Changing a nanobody against a Burkholderia acyl-CoA thioesterase

The target was an acyl-CoA thioesterase from Burkholderia: MTKRYFTQQIVVRYSDIDYMGHVSNAVYYQYLQDAYVKFMYGLLEAPFSERISQITVKTVCEYVDQVRLGEVLNLRASVVRFGTRSFDIEYLLARRDNDEHLVARGLSTHVTFDYGNNVSIPLPDDLKAGVLAYQGSL

The starting design was a nanobody, numbered here sequentially along its chain: QVQLQESGGGLVQPGGSLRLSCAASGFTFSESLMSWVRQAPGEGREWVSSIGGKDGTTYYADSVKGRFTIARDNVKNTLYLLMDSLKSDDTAVYYCARAPDDSVSLSWGQGTQVTVSS

Predicted structure:
């Protein structure tokens, strides 16, 4: 039924707001990127001073509702697909006071990557096992 | 401090059965998602099964589905893996793992050896 999610709270800041009075579309990608980094570095127990063997190749954000200064968002993230050399993370953003209604949905695709040799690598067994042990299922 | 201690491994013939236990302490066991992960010699770790803390929902790797059963006893703070119809490919060290609510980092036990051999 319910898998475990990586979760964060996001307090909307003045600098997040664009001329239209709402969180800028571009800022949502910063929320997704911060979540991705904290999720993967935490799971891999890697220091932020090191580059993990992953590279982001696609990020998509669907905007469902407008978000204003002073709001707090709950972000939930989980891995939703394993490929041969890649995986996808889904991001669900909702207001803290109404977790059932999304304000945005994101999806990112990451390739497992050897920076030393500049090539993709097969999805490591340890990463797959760690994700499933963390969240229980896809 | 979190402690996870696996037990119940051993040598068993193909087709046999075994029950693994993981005694847990140092956290709220009933609320934690718990998992079994195994590692065969020379291989990476392979996820086996998980059981949710809140609703008790169970998940299984395809390689063990129908043969293994994960269970928990929240009174004894003990996780179980009931293994039936064992095959040589099930030979591995079996670890229990805990997914804490406030961290992405997993806690691991020391493991228990299961050997399936004729």
């Amino acid at each position: 039924m319910t898998k475990r999610y990586f979760t964060q709270q996001i307090v909307v800041r003045y600098s997040d707001i664009d001329y239209m009075g709402h969180v800028s579309n571009a800022v949502y990608y910063q929320y997704l990127q911060d979540a991705y980094v904290k999720f993967m570095y935490g799971l891999l127990e890697a220091p932020f001073s090191e580059r993990i063997s992953q590279i982001t190749v696609k990020t998509v954000c669907e905007y469902v509702d407008q978000v204003r200064l002073g709001e707090v968002l709950n972000l939930r993230a989980s891995v939703v697909r394993f490929g041969t050399r890649s995986f996808d993370i889904e991001y669900l953003l909702a207001r803290r006071d109404n977790d059932e209604h999304l304000v945005a949905r994101g999806l990112s695709t990451h390739v497992t990557f050897d920076y030393g040799n500049n090539v993709s690598i097969p999805l490591p067994d340890d990463l797959k096992a760690g994700v499933l042990a963390y969240q229980g299922s896809l | 401090q979190v402690q996870l201690q696996e037990s119940g491994g051993g040598l068993v013939q193909p087709g046999g059965s075994l029950r693994l236990s993981c005694a847990a302490s140092g956290f709220t066991f009933s609320e934690s998602l718990m998992s079994w992960v195994r590692q065969a010699p020379g291989e990476g770790r392979e996820w086996v099964s998980s059981i949710g803390g809140k609703d008790g929902t169970t998940y299984y790797a395809d390689s063990v589905k129908g043969r293994f059963t994960i269970a928990r006893d929240n009174v004894k703070n003990t996780l179980y893996l009931l293994m039936d119809s064992l095959k040589s490919d099930d030979t591995a060290v079996y670890y229990c793992a805990r997914a804490p609510d406030d961290s992405v980092s997993l806690s691991w036990g020391q493991g228990t050896q299961v050997t399936v051999s004729s």

All structures and binding outcomes were computed predictions, untested by experiment.

The nanobody sat mainly against the target's helices. From CDR3, V104 nestled among target F6, F39, G42, L43 and Y134, L106 lay against target G130, A133 and Y134, and the backbone hydrogen-bonded to target R4. The binder's S35 and framework W47 met the helix around target A133, framework R45 paired with target D126, and CDR2 lay near the target's N-terminus. This design was the first incumbent, the best so far, on which changes were made until another replaced it.

Design 1. S to R at position 105 changed a CDR3 serine that hydrogen-bonded to the backbone of target G42 and touched target E45. The sequence was predicted to bind about as tightly as the incumbent, which stayed. Arginine exchanged the hydrogen bond for a salt bridge to E45, apparently an even trade.

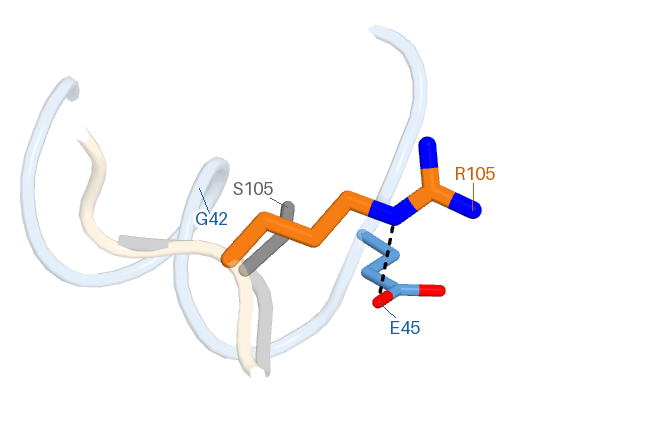
S to R at position 105 beside target G42 and E45, with the old side chain gray, the new one orange and target residues blue. These views use one predicted model apiece and draw its polar contacts as dashes; the description keeps to bonds found in a majority of the models.

Design 2. D to S at position 55 replaced a CDR2 aspartate that only grazed target M1 and T2. Carrying it, the binder was greatly impaired in predicted binding, and the change was dropped. No reliable pose emerged, and such faint original contacts did not explain the loss.

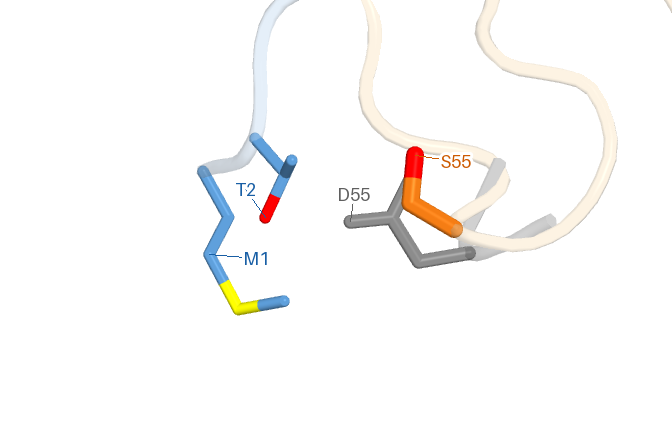
D to S at position 55, laid onto the earlier design's pose, with target M1 and T2.

Design 3. S to R at position 50 altered a CDR2 residue resting on target G136. Against the incumbent, the prediction came out far worse. The binder could not be placed with confidence, perhaps because arginine lacked room so near the target's backbone.

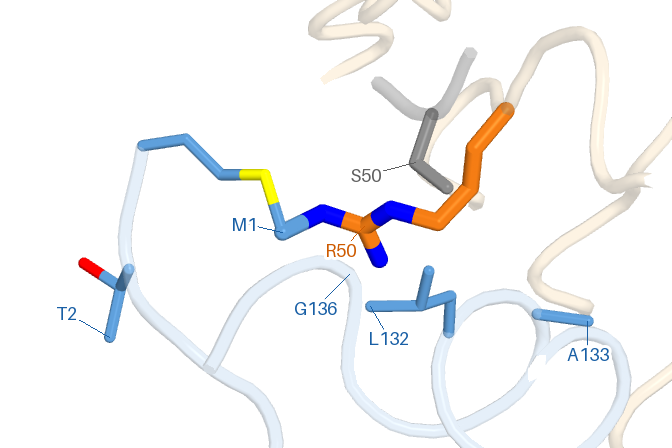
S to R at position 50, with target M1, T2, L132, A133 and G136.

Design 4. Y to W at position 59 replaced a CDR2 tyrosine that hydrogen-bonded to the backbone of target T2 and touched G136 and S137. The predicted effect was an improvement, making this the incumbent. Tryptophan lay against target T2, K3, G136 and S137 and hydrogen-bonded to S137, while binder R45 traded its salt bridge with target D126 for packing. Tyrosine's hydrogen bond seemed dispensable, though the source of the gain was unclear.

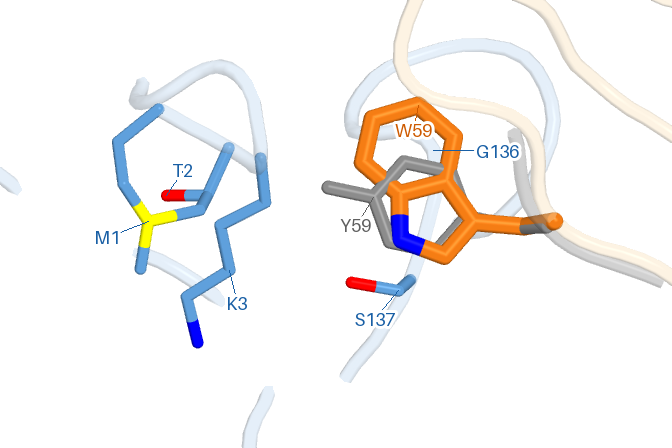
Y to W at position 59, with target M1, T2, K3, G136 and S137.

Design 5. S to G at position 105 removed the side chain from the residue meeting target G42 and E45. This variant was expected to bind far more weakly than the incumbent. It had no dependable pose, possibly because glycine made CDR3 too flexible beside V104.

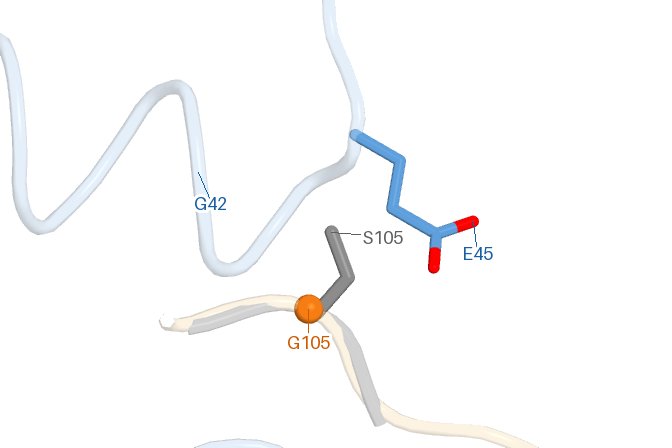
S to G at position 105, with target G42 and E45.

Design 6. L to S at position 33, W to Y at position 59 and V to P at position 104 came together. The CDR1 leucine had touched target G136, the tryptophan target T2, K3, G136 and S137, and the valine the hydrophobic patch around target F39. The sequence was predicted to bind much more loosely and was set aside. Proline kept the patch and tyrosine bonded to target T2, but S33 made no lasting contact, and binder S103 lost its backbone bond to target R4. This design alone could not assign blame.

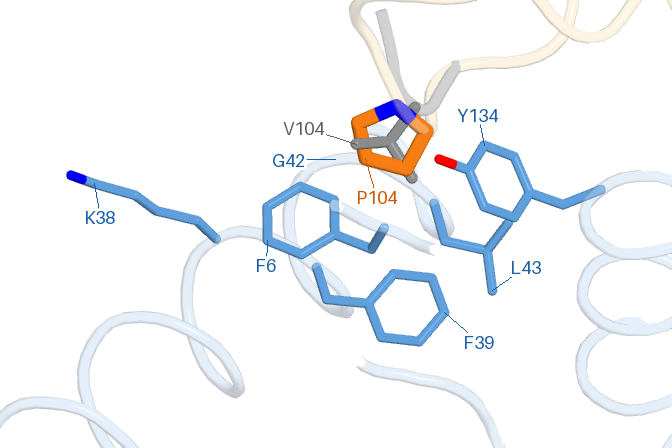
V to P at position 104, with target F6, K38, F39, G42, L43 and Y134.

Design 7. V to Y at position 104 changed the residue in that hydrophobic patch. With it, modelled binding fell far below the incumbent's. Tyrosine lay against target R81 instead, and contacts from binder L33, W59 and S105 were lost. The patch probably could not accommodate the ring.

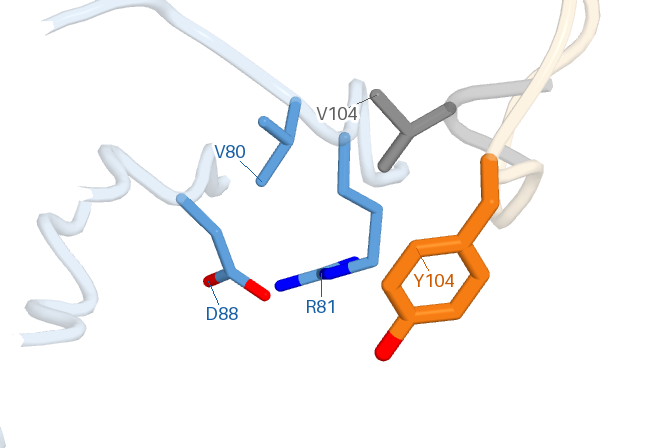
V to Y at position 104, the old binder laid onto the new pose, with target V80, R81 and D88.

Design 8. W to Q at position 59 replaced the ring touching target T2, K3, G136 and S137. The computed comparison was about even, so tryptophan stayed. Glutamine touched target M1 and S137, and binder R45 regained its salt bridge to target D126. An aromatic ring seemed unnecessary here.

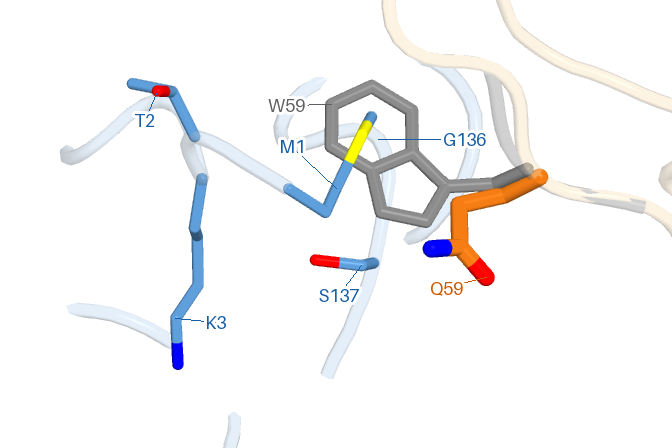
W to Q at position 59, with target M1, T2, K3, G136 and S137.

Design 9. V to P at position 104, now alone, replaced the valine among target F6, F39, G42, L43 and Y134. The prediction was an improvement, and P104 joined W59 in the incumbent. Proline touched the same residues, although binder L33 left target G136 and binder S103 lost its bond to target R4. The compact ring may have stiffened CDR3 in a suitable shape.

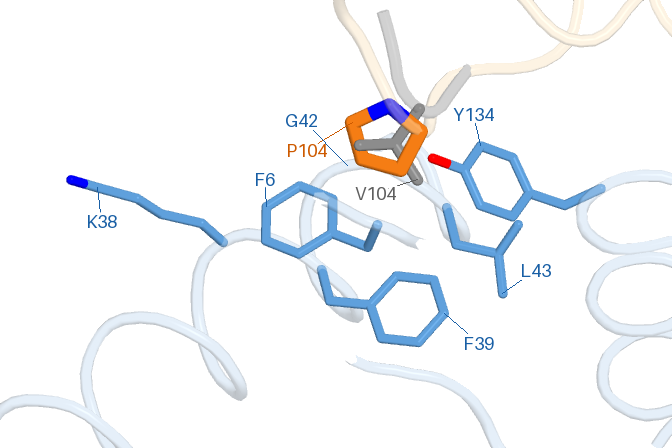
V to P at position 104, with target F6, K38, F39, G42, L43 and Y134.

Design 10. W to Y at position 59 reverted the residue lying against target T2, K3, G136 and S137. The variant was predicted to bind more weakly than the incumbent. Tyrosine touched target M1, G136 and S137 and bonded to T2's backbone, offering no obvious explanation. Design 6 differed from this one only by S33 and fell further against a weaker incumbent, suggesting that binder L33 mattered.

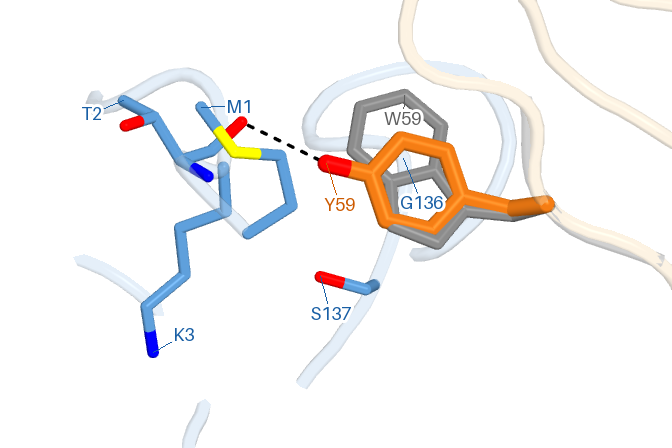
W to Y at position 59, with target M1, T2, K3, G136 and S137.

Design 11. G to S at position 52, W to E at position 59 and S to R at position 105 were combined. The CDR2 glycine had no persistent contact, the tryptophan touched target T2, K3, G136 and S137, and the serine met target G42 and E45. The sequence was predicted to bind more tightly and became the incumbent. Binder S52, E59 and L33 gathered on target M1, L33 regained target G136, D55 hydrogen-bonded to target T2, and R105 formed a salt bridge with target E45. A closer hold on the N-terminus may have helped, but no single change could be credited.

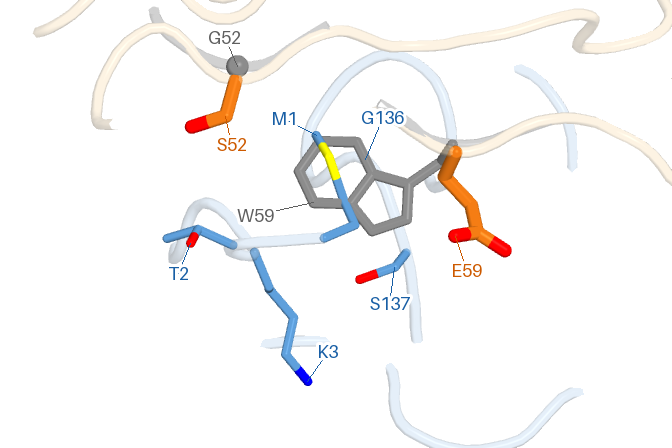
W to E at position 59 and G to S at position 52, with target M1, T2, K3, G136 and S137.

Design 12. E to Y at position 59 replaced the glutamate on target M1. Carrying it, the binder was impaired in predicted binding, so glutamate stayed. Tyrosine returned to target T2, G136 and S137. Binder L33 lost target M1, T57 its bond to target T2's backbone, and R105 its salt bridge, so tyrosine may have shifted the binder's seating.

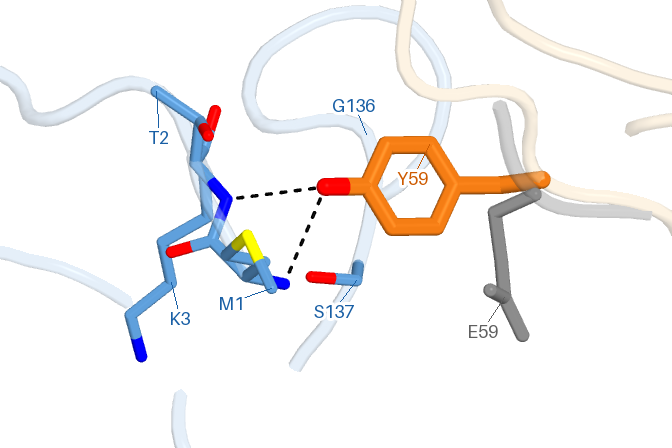
E to Y at position 59, with target M1, T2, K3, G136 and S137.

Design 13. S to K at position 50 changed the serine against target G136. Compared with the incumbent, computed binding was far worse. As with arginine, no trustworthy pose appeared, suggesting that a long, positive side chain did not fit.

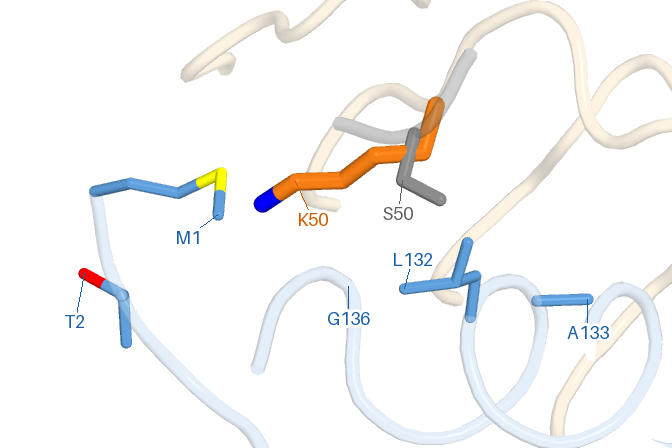
S to K at position 50, with target M1, T2, L132, A133 and G136.

Design 14. S to G at position 103 altered a CDR3 residue that merely brushed target R4 and Y134. The prediction was a wash, and serine stayed. Glycine remained just as peripheral, so the side chain probably contributed little. Binder E43 also came near the like-charged target D125.

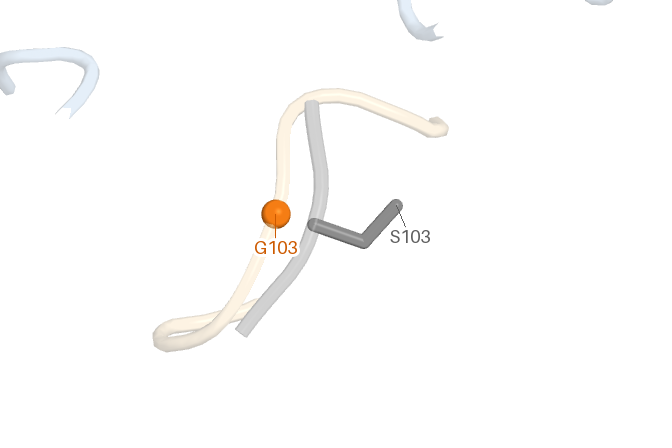
S to G at position 103, with no target residue close enough to draw.

Design 15. R to K at position 105 replaced the arginine paired with target E45. Variant and incumbent were expected to bind about equally, and arginine was kept. Lysine touched E45 without a salt bridge, implying that the bridge added little.

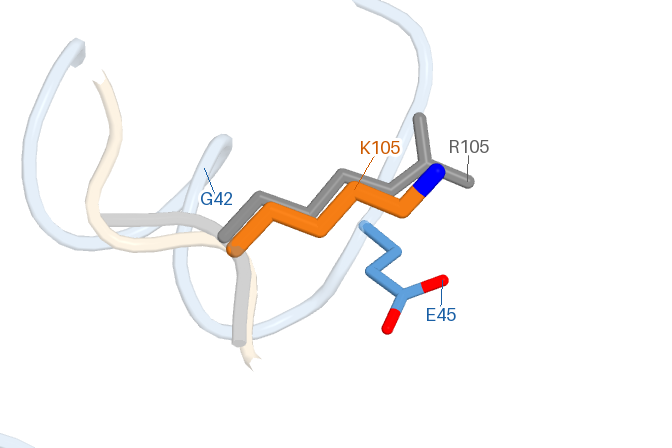
R to K at position 105, with target G42 and E45.

Design 16. T to S at position 58 changed a CDR2 residue that scarcely reached target M1. The sequence was predicted to bind with much the same tightness, and threonine stayed. Serine was similarly marginal, so the methyl group seemed unimportant. Binder S50 gained contact with target M1, while binder T57 lost its bond to target T2.

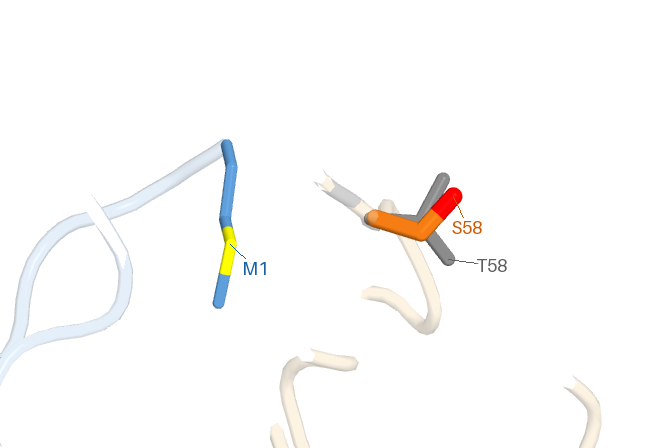
T to S at position 58, with target M1.

Design 17. E to Y at position 59, P to V at position 104 and R to S at position 105 replaced the residues on the target's M1, hydrophobic patch and E45, respectively. With these changes, predicted binding was greatly impaired relative to the incumbent. The pose differed: Y59 met target D126 and A129, V104 skimmed target V80, R81 and L138, and S105 hardly reached L138. The reversions may jointly have unseated the binder, but their effects could not be separated.

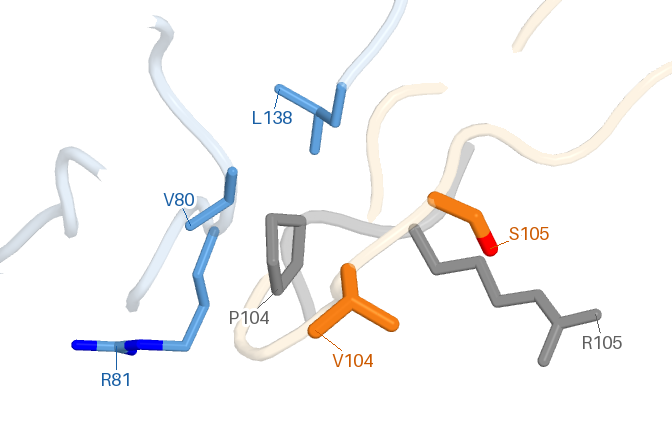
P to V at position 104 and R to S at position 105, the old binder laid onto the new pose, with target V80, R81 and L138.

The best overall was design 11, with a confidently modelled interface and far better predicted binding than the start. It carried S52, E59, P104 and R105: QVQLQESGGGLVQPGGSLRLSCAASGFTFSESLMSWVRQAPGEGREWVSSISGKDGTTEYADSVKGRFTIARDNVKNTLYLLMDSLKSDDTAVYYCARAPDDSPRLSWGQGTQVTVSS

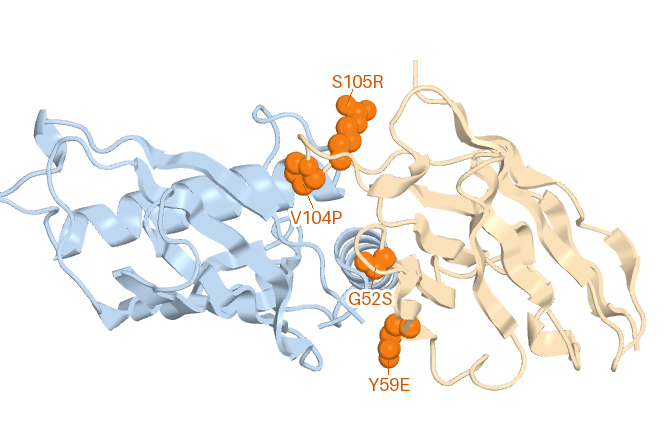
The final complex, with the target pale blue, the binder pale orange and side chains that differ from the start as orange spheres.

The predictions favored a compact, nonpolar residue at binder position 104, with proline the best tried, against target F6, F39, G42, L43 and Y134. Around it, the CDR3 backbone bonded to target R4, while binder S35, R45, W47 and L106, never varied, held the target helix from D126 to Y134. At the target's N-terminus, the favored binder combined L33, S52, D55, T57 and E59. Position 59 did better with glutamate or tryptophan than with tyrosine, and glutamate roughly matched tryptophan. Position 50 did best with its small serine, whereas 105 accepted serine, arginine or lysine without needing a salt bridge. The predictions argued against tyrosine at 104, glycine at 105, long positive side chains at 50, serine at 55 and, less directly, serine at 33.